The target is a MerR family transcriptional regulator from Actinomycetes, possibly a single domain of it.

Target sequence: MLSIGEFARLAGVSVRMLRHYDRLGLLRPERVDLHSGYRRYAAAQLERANQLVALKDLGFTLEQVGVLLDDGVDAAARD

Starting nanobody, numbered sequentially along the chain: QVQLVESGGGSVQAGGSLRLSCAASGSTSGIVVYGWFRQAPGKEREGVAALLTSTGLTYYADSVKGRFTVSLDNAKNTVYLQMNSLKPEDTALYYCAAASRRPVRGGGYTSRGYWGQGTQVTVSA

Co-folded model of the target and the binder:
């Protein structure tokens, strides 16, 4: 498990952007510690971060990115 | 380091079909997403379709959903946009685009976007 700072560095995004993606539901931490509230990210989430950044860098809006990345997540979220 | 070459544009009557091709060459293994964008005269460029290379998941703008299909032939490194039931409002310059993500020294990733020259699609009433 990675801290938000470690994950931000590896994904090539700022911590501020990671908090923004969490709030929008685009990329949520794998775990939030119950006592501290500290966000923890899995290394496997780097793939979704790479996809998110790549789509945004081409000029897709975050709403469009959410539609694409949430297509499979919407199904999982219903479960 | 990635070159994108579009083809397949042209003129058709409303209701017709066209298939655009985008051949990618060079360092293509790092490409995370392919996209199709379009820009009509007097309008902002808009994203029309996207395809994630790792999963094959696709996105379509509402204006083209059900009519356009994006696909990837990995063996040829070629992305297609099948455009059916074309309307005059689909008239635009269509661009193929790709984004790559590459590791950098010291950890992390850098992104690069690549764009084709564009191919004109004209749909007459």
């Amino acid at each position: 498990m990675l801290s938000i700072g470690e994950f931000a560095r590896l994904a090539g995004v700022s911590v501020r952007m990671l908090r923004h993606y969490d709030r929008l539901g685009l990329l949520r931490p794998e775990r939030v510690d119950l006592h501290s509230g500290y966000r923890r990210y899995a290394a496997a989430q780097l793939e979704r971060a790479n996809q998110l950044v790549a789509l945004k860098d081409l000029g897709f809006t975050l709403e469009q990115v959410g539609v694409l990345l949430d297509d499979g997540v919407d199904a999982a979220a219903r479960d | 380091q990635v070159q994108l070459v579009e083809s397949g544009g042209g003129s058709v009557q409303a209701g017709g079909s066209l298939r655009l091709s985008c051949a990618a060459s060079g360092s293509t293994s790092g490409i995370v997403v392919y996209g199709w964008f379009r820009q009509a005269p007097g309008k902002e460029r808009e994203g029309v379709a996207a395809l994630l290379t790792s999963t094959g998941l696709t996105y379509y703008a509402d204006s083209v959903k059900g009519r356009f299909t994006v696909s990837l032939d990995n063996a040829k490194n070629t992305v297609y946009l099948q455009m059916n039931s074309l309307k005059p409002e689909d008239t635009a310059l269509y661009y193929c685009a790709a984004a790559s993500r590459r590791p950098v020294r010291g950890g992390g990733y850098t992104s690069r976007g690549y764009w084709g020259q564009g191919t004109q699609v004209t749909v007459s009433a």

All structures and binding effects described here are computed predictions, and none has been measured.

## Variant 1: G30->S

The substitution G30->S, in CDR1 of the nanobody, is predicted to be neutral. Neither glycine nor serine makes lasting contact with the target, so the added hydroxyl appears to have no partner there. The starting design remains the parent, the best design so far and the basis of the next variant.

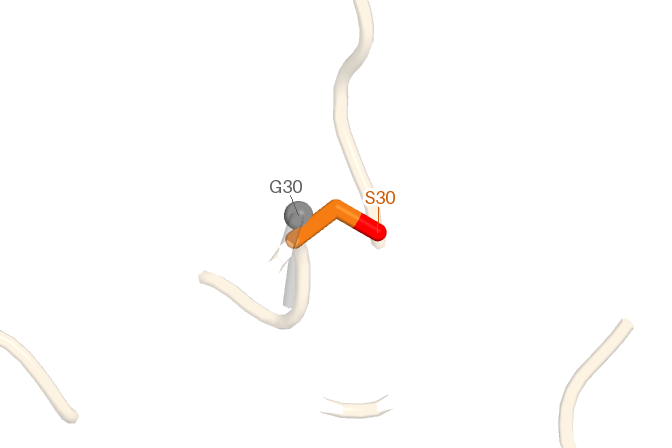
G30->S, with no target residue near enough to draw; close-ups show the old side chain in gray, the new in orange and target residues in blue. Here and below, any dashes link polar atoms that lie close in one sampled model; the description keeps to bonds found in a majority of the models.

## Variant 2: T55->N

With T55->N in CDR2, predicted affinity is essentially unchanged. Threonine only grazes target Q51, and asparagine does the same. Although both can form hydrogen bonds, neither does so with this glutamine, and the parent keeps T55.

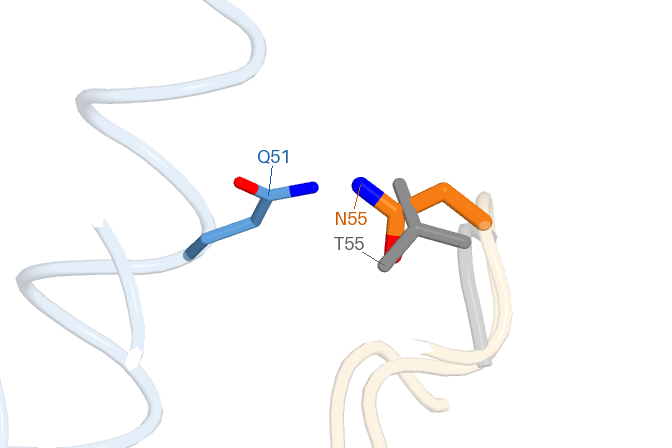
T55->N beside target Q51.

## Variant 3: V33->I

V33->I, in CDR1, is predicted to be strongly deleterious. The parent's valine rests against A54 and L55 on a target helix, whereas the isoleucine variant cannot be placed on the target with confidence. Both side chains are hydrophobic and β-branched, which suggests that the site lacks room for one more carbon. V33 is retained.

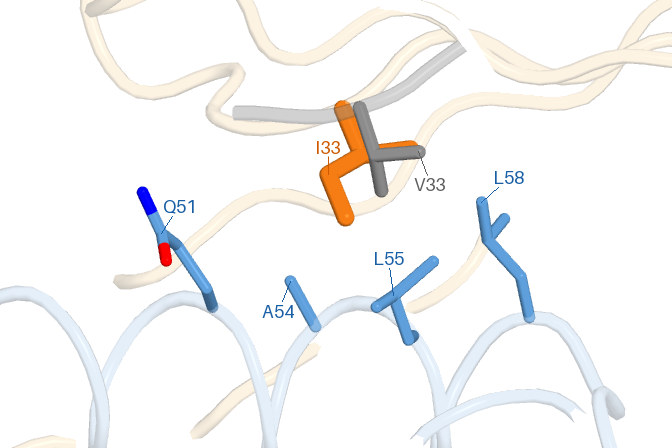
V33->I with target Q51, A54, L55 and L58.

## Variant 4: A99->G

In CDR3, A99->G is predicted to strengthen binding. The alanine methyl group lies against target A54 and L58, and glycine only brushes them, so added contact does not account for the gain. Removing the methyl may let the loop settle more comfortably against the helix, or adopt a backbone shape that alanine disfavors. This variant becomes the parent.

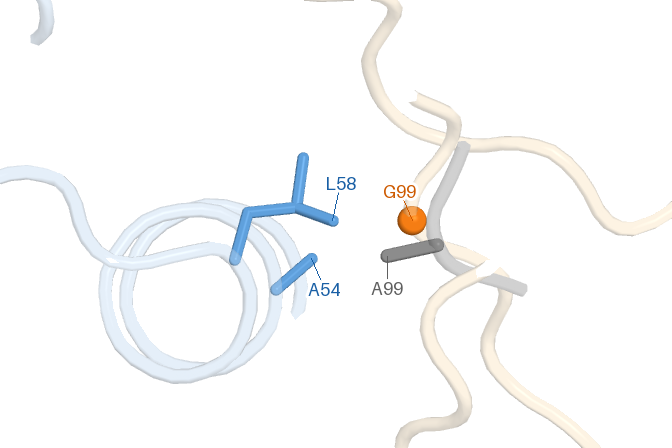
A99->G with target A54 and L58.

## Variant 5: V33->A

V33->A is expected neither to help nor to hurt. Alanine keeps the contact with target L55 but no longer reaches A54, which binder R101 now touches. Together with the isoleucine result, this suggests that position 33 tolerates a smaller side chain much more readily than a larger one. The parent is unchanged.

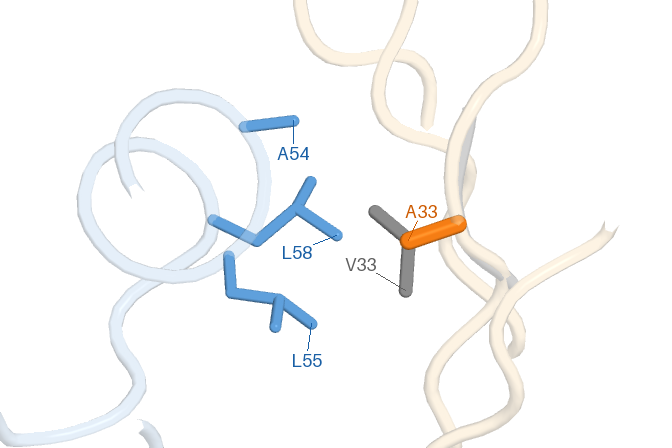
V33->A with target A54, L55 and L58.

## Variant 6: G113->V

The CDR3 substitution G113->V is predicted to be neutral. Glycine scarcely reaches target L58, while valine lies against both D57 and L58. Binder V33 also gains contact with L58, binder L52 meets target L55, and binder G108 forms a backbone hydrogen bond with target L10. However, binder A97 and W115 lose L58, and binder F37 loses target G59. These gains and losses may roughly cancel, and the substitution is not kept.

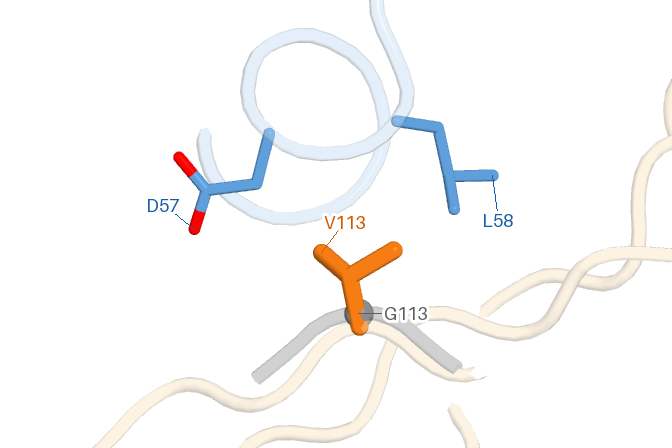
G113->V with target D57 and L58.

## Variant 7: T55->N

Tested on the parent that carries G99, T55->N again leaves predicted affinity about where it was. Here neither residue holds any persistent contact with the target, consistent with a peripheral position. T55 stays.

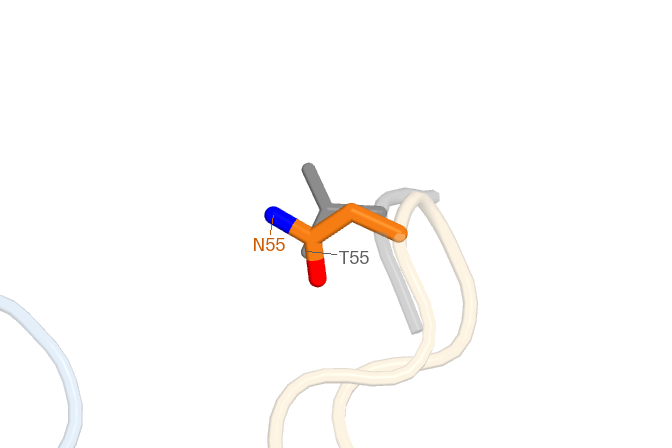
T55->N, with no target residue close enough to be shown.

## Variant 8: V33->A, V104->T, G106->S and G113->V

Combining V33->A in CDR1 with V104->T, G106->S and G113->V in CDR3 is predicted to be beneficial. A33 keeps target L55 and gives up A54, while V113 leans on target D57 in place of glycine's faint contact with L58. Positions 104 and 106 have no stable target contact before or after. Elsewhere, binder L52 gains target L55, binder A97 and W115 lose target L58, and binder F37 loses target G59.

The substitutions at 33 and 113 are each neutral alone, and the other two are not tested separately, so none can be given the credit. The contacts offer no clear explanation, though a change in loop conformation is possible. All four pass into the new parent.

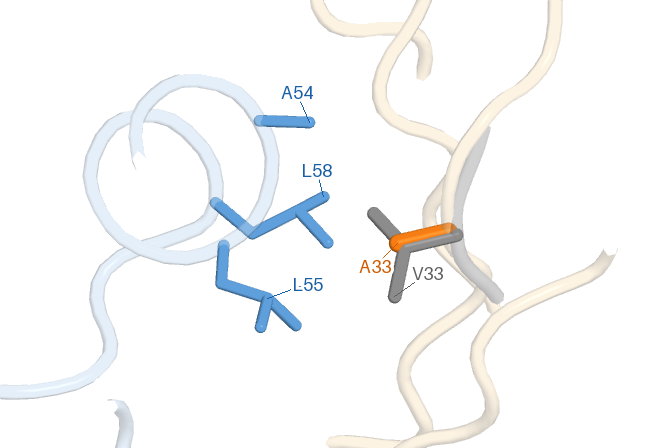
V33->A, one of the four substitutions, with target A54, L55 and L58.

## Variant 9: G107->W

G107->W, in CDR3, has little effect on predicted affinity. Where glycine just skims target L10, tryptophan lies across R9 and L10, and binder Y109 gains contact with target L46. An indole ring suits both arginine and leucine as neighbors, but any benefit may be offset by the loss of glycine's backbone freedom. The parent keeps G107.

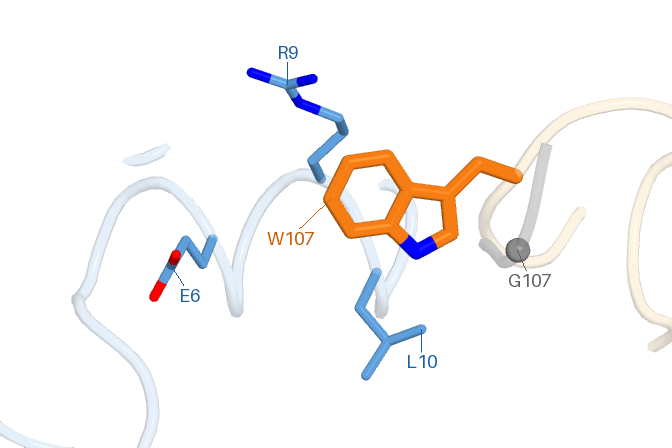
G107->W with target E6, R9 and L10.

## Variant 10: L57->G, G107->H, Y109->I and S111->M

Predicted affinity is much lower when L57->G in CDR2 is joined by G107->H, Y109->I and S111->M in CDR3. Binder position 57 remains in marginal contact with target L68, and position 107 shifts its light touch from target L10 to R9. The parent's Y109 rests on target N50 and makes a backbone hydrogen bond with L10; isoleucine instead has only packing contacts, with L10 and A11. Methionine at 111 reaches target A54 but cannot reproduce serine's hydrogen bond to target D57.

Trading these polar interactions for nonpolar contact is a plausible cause, although the four effects cannot be separated. None of the substitutions is kept.

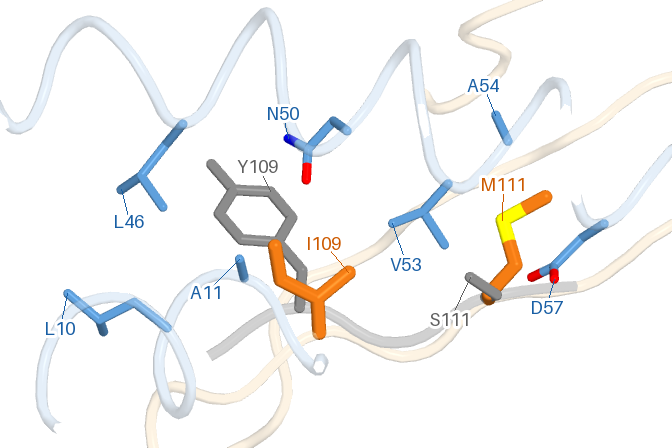
Y109->I and S111->M with target L10, A11, L46, N50, V53, A54 and D57.

## Variant 11: L57->D, Y59->R, G99->S and R101->N

L57->D and Y59->R in CDR2, together with G99->S and R101->N in CDR3, are predicted to weaken binding severely. No reliable bound arrangement emerges, so only the parent's contacts can be described. Binder L57 and G99 touch the target lightly, but Y59 spreads over target F60, Q64, V67 and L68 and hydrogen-bonds to Q64. R101 runs along target N50 and V53, hydrogen-bonding to N50 and the backbone of A11.

Arginine is a poor substitute for an aromatic ring on a largely hydrophobic patch, and asparagine is probably too short to span the partners of R101. Either change could contribute, but neither is isolated. The parent stands.

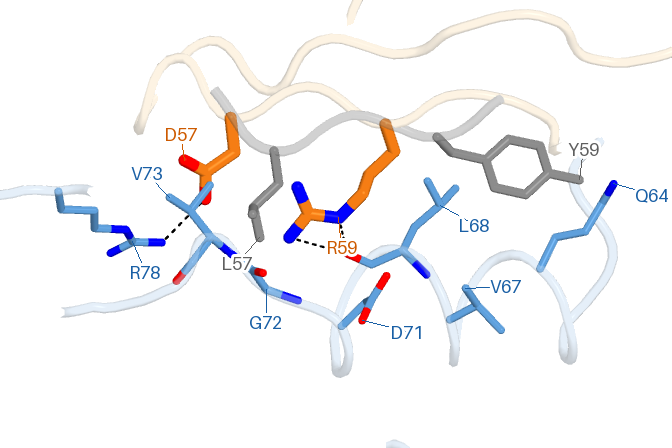
Y59->R and L57->D with target Q64, V67, L68, D71, G72, V73 and R78.

## Variant 12: G30->S

On the current parent, G30->S is once more predicted to be neutral. The position still has no sustained contact with the target as either residue, and glycine is retained.

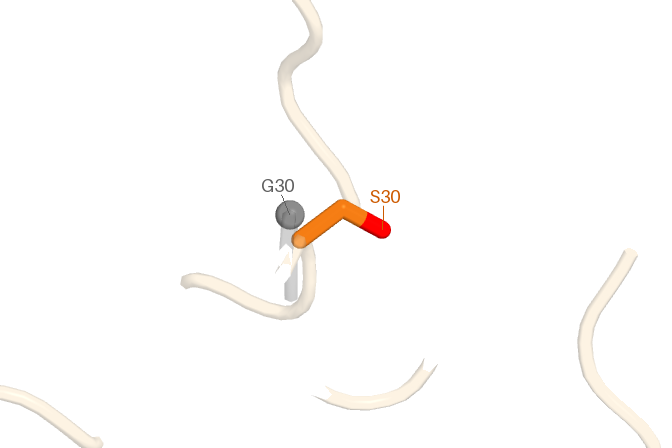
G30->S, with no target residue within drawing range.

## Variant 13: Y109->R

Y109->R is expected to make little difference to binding. Arginine preserves the contact with target N50, though the backbone hydrogen bond to L10 is no longer seen. Its long side chain may stand in for the tyrosine ring, and that hydrogen bond appears dispensable in this setting. Y109 remains in the parent.

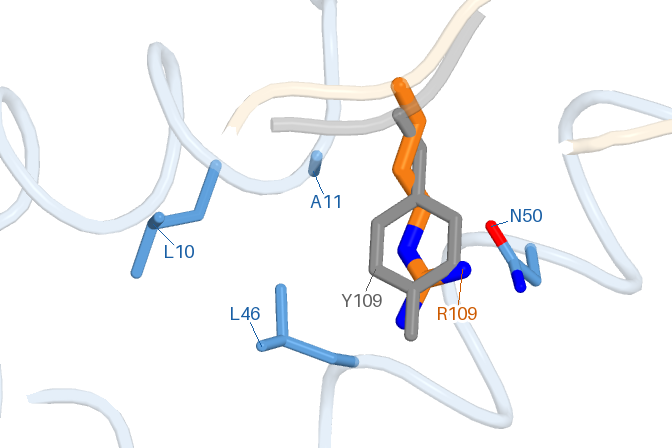
Y109->R with target L10, A11, L46 and N50.

## Variant 14: G108->A

Predicted affinity is higher with G108->A in CDR3. Alanine, like glycine, only grazes target R9 and L10, but the backbone of nearby binder S106 now hydrogen-bonds to R9. The methyl group may therefore act indirectly, restricting a flexible stretch of loop to a shape that suits this end of the target helix. The variant becomes the parent.

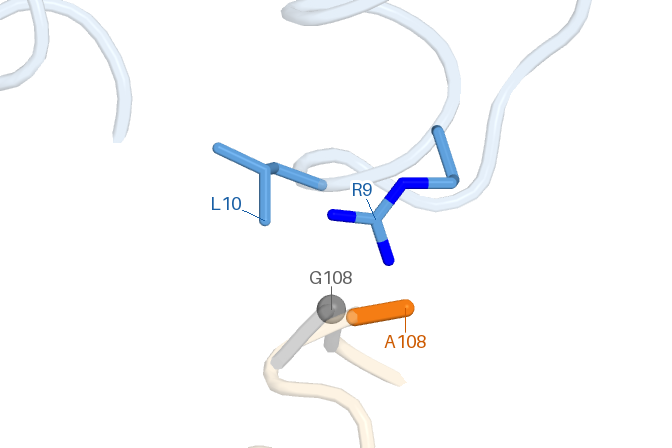
G108->A with target R9 and L10.

## Variant 15: S111->R

S111->R is expected to hurt binding substantially. Serine's hydrogen bond to target D57 gives way to a salt bridge with the same residue and a contact with V53, while binder Y109 loses its backbone hydrogen bond to target L10. Since that bond also disappears in the neutral Y109->R variant, its loss is unlikely to be the whole explanation. Arginine may be too bulky here, displacing the loop despite its complementary charge. S111 is kept.

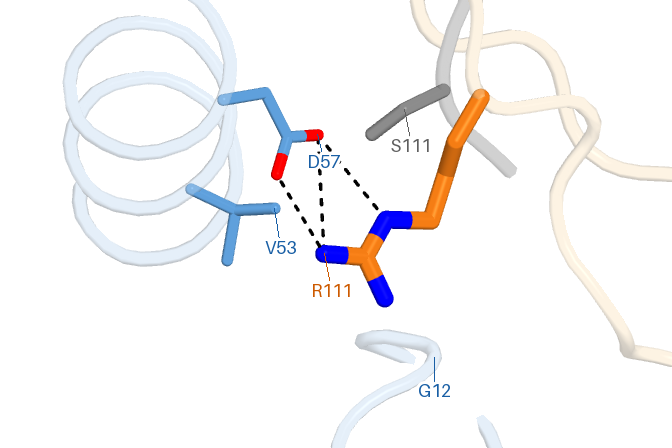
S111->R with target G12, V53 and D57.

## Variant 16: G99->V, S106->G, A108->G and Y109->L

The CDR3 combination of G99->V, S106->G, A108->G and Y109->L is predicted to be deleterious. Valine presses against target A54 and L58, which glycine hardly touches. Position 106 loses its backbone hydrogen bond to target R9, position 108 still skims R9 and L10, and leucine at 109 preserves tyrosine's interactions with target L10 and N50. Binder F37, R101 and S111 gain packing contacts with target G59, A54 and D57, respectively, while binder L52 loses target L55.

Restoring bulk at 99 and glycine at 108 runs counter to two earlier predicted gains, so both are plausible causes, though neither is isolated here. The parent is retained.

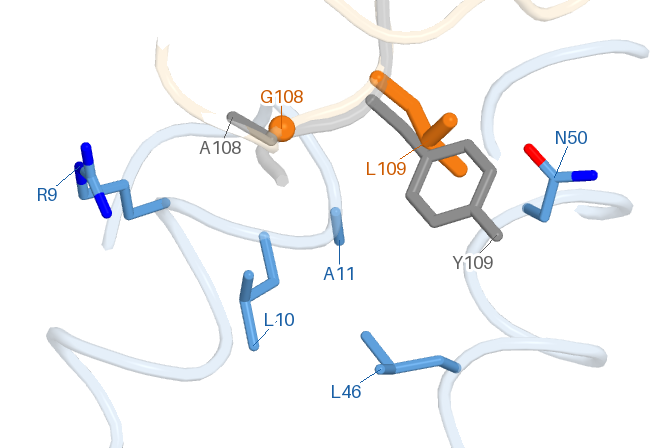
Y109->L and A108->G with target R9, L10, A11, L46 and N50.

## Variant 17: G99->D

G99->D is predicted to weaken binding. Aspartate fills the space beside target A54 and L58 that glycine leaves open, and binder R101 gains contact with A54. This places a carboxylate against nonpolar residues and close to the like charge of target D57. Repulsion may thus add to the cost that even alanine appears to incur at this position. G99 stays.

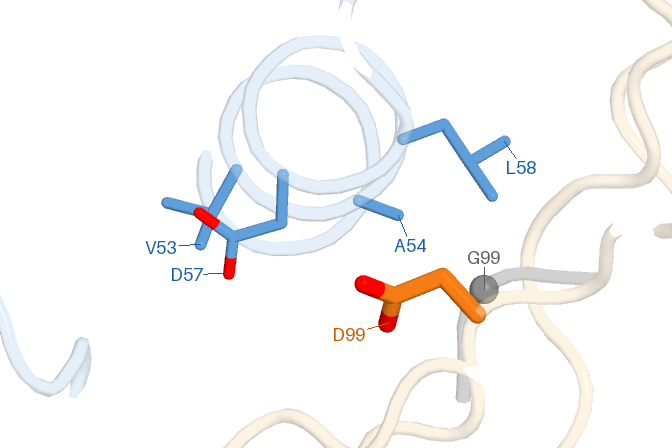
G99->D with target V53, A54, D57 and L58.

## The final design and the target's preferences

The best design is variant 14, which carries V33->A, A99->G, V104->T, G106->S, G108->A and G113->V. Its predicted affinity is much higher than that of the starting nanobody, and its interface is modelled with confidence.

Final sequence: QVQLVESGGGSVQAGGSLRLSCAASGSTSGIVAYGWFRQAPGKEREGVAALLTSTGLTYYADSVKGRFTVSLDNAKNTVYLQMNSLKPEDTALYYCAAGSRRPTRSGAYTSRVYWGQGTQVTVSA

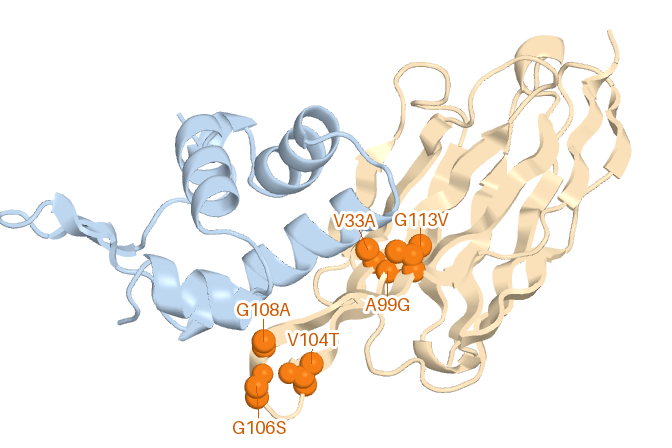
The final complex, with the target in pale blue, the binder in pale orange and side chains that differ from the start as orange spheres.

The predictions favor a binder that covers the target's hydrophobic surface with nonpolar and aromatic side chains. Binder V32, A33 and L52 meet the helical face formed by Q51, A54 and L55, while F37 covers target L58 and F60, with A50 also against F60. Y59 spans target F60, Q64, V67 and L68, with a hydrogen bond to Q64. Around this surface, binder S54 hydrogen-bonds to target Q51, the long side chain of R101 links target N50 and the A11 backbone, and S111 hydrogen-bonds to target D57. Of these binder positions, only 33 and 111 are varied alone, so the case for the others rests mainly on their modelled contacts.

Close to the helix bearing A54 and D57, the predictions favor small residues: alanine or valine at binder position 33, glycine at 99 and serine at 111. Near target R9 and L10, they favor alanine over glycine at 108, probably for the loop shape it supports. Positions 30, 55, 107 and 109 tolerate the single substitutions tried without a predicted gain. The changes to avoid are extra bulk at 33, 99 or 111, an acidic side chain at 99 near target D57 and, less certainly, replacement of Y59 or R101. At these close-fitting positions, even added packing or a new salt bridge can come with lower predicted affinity.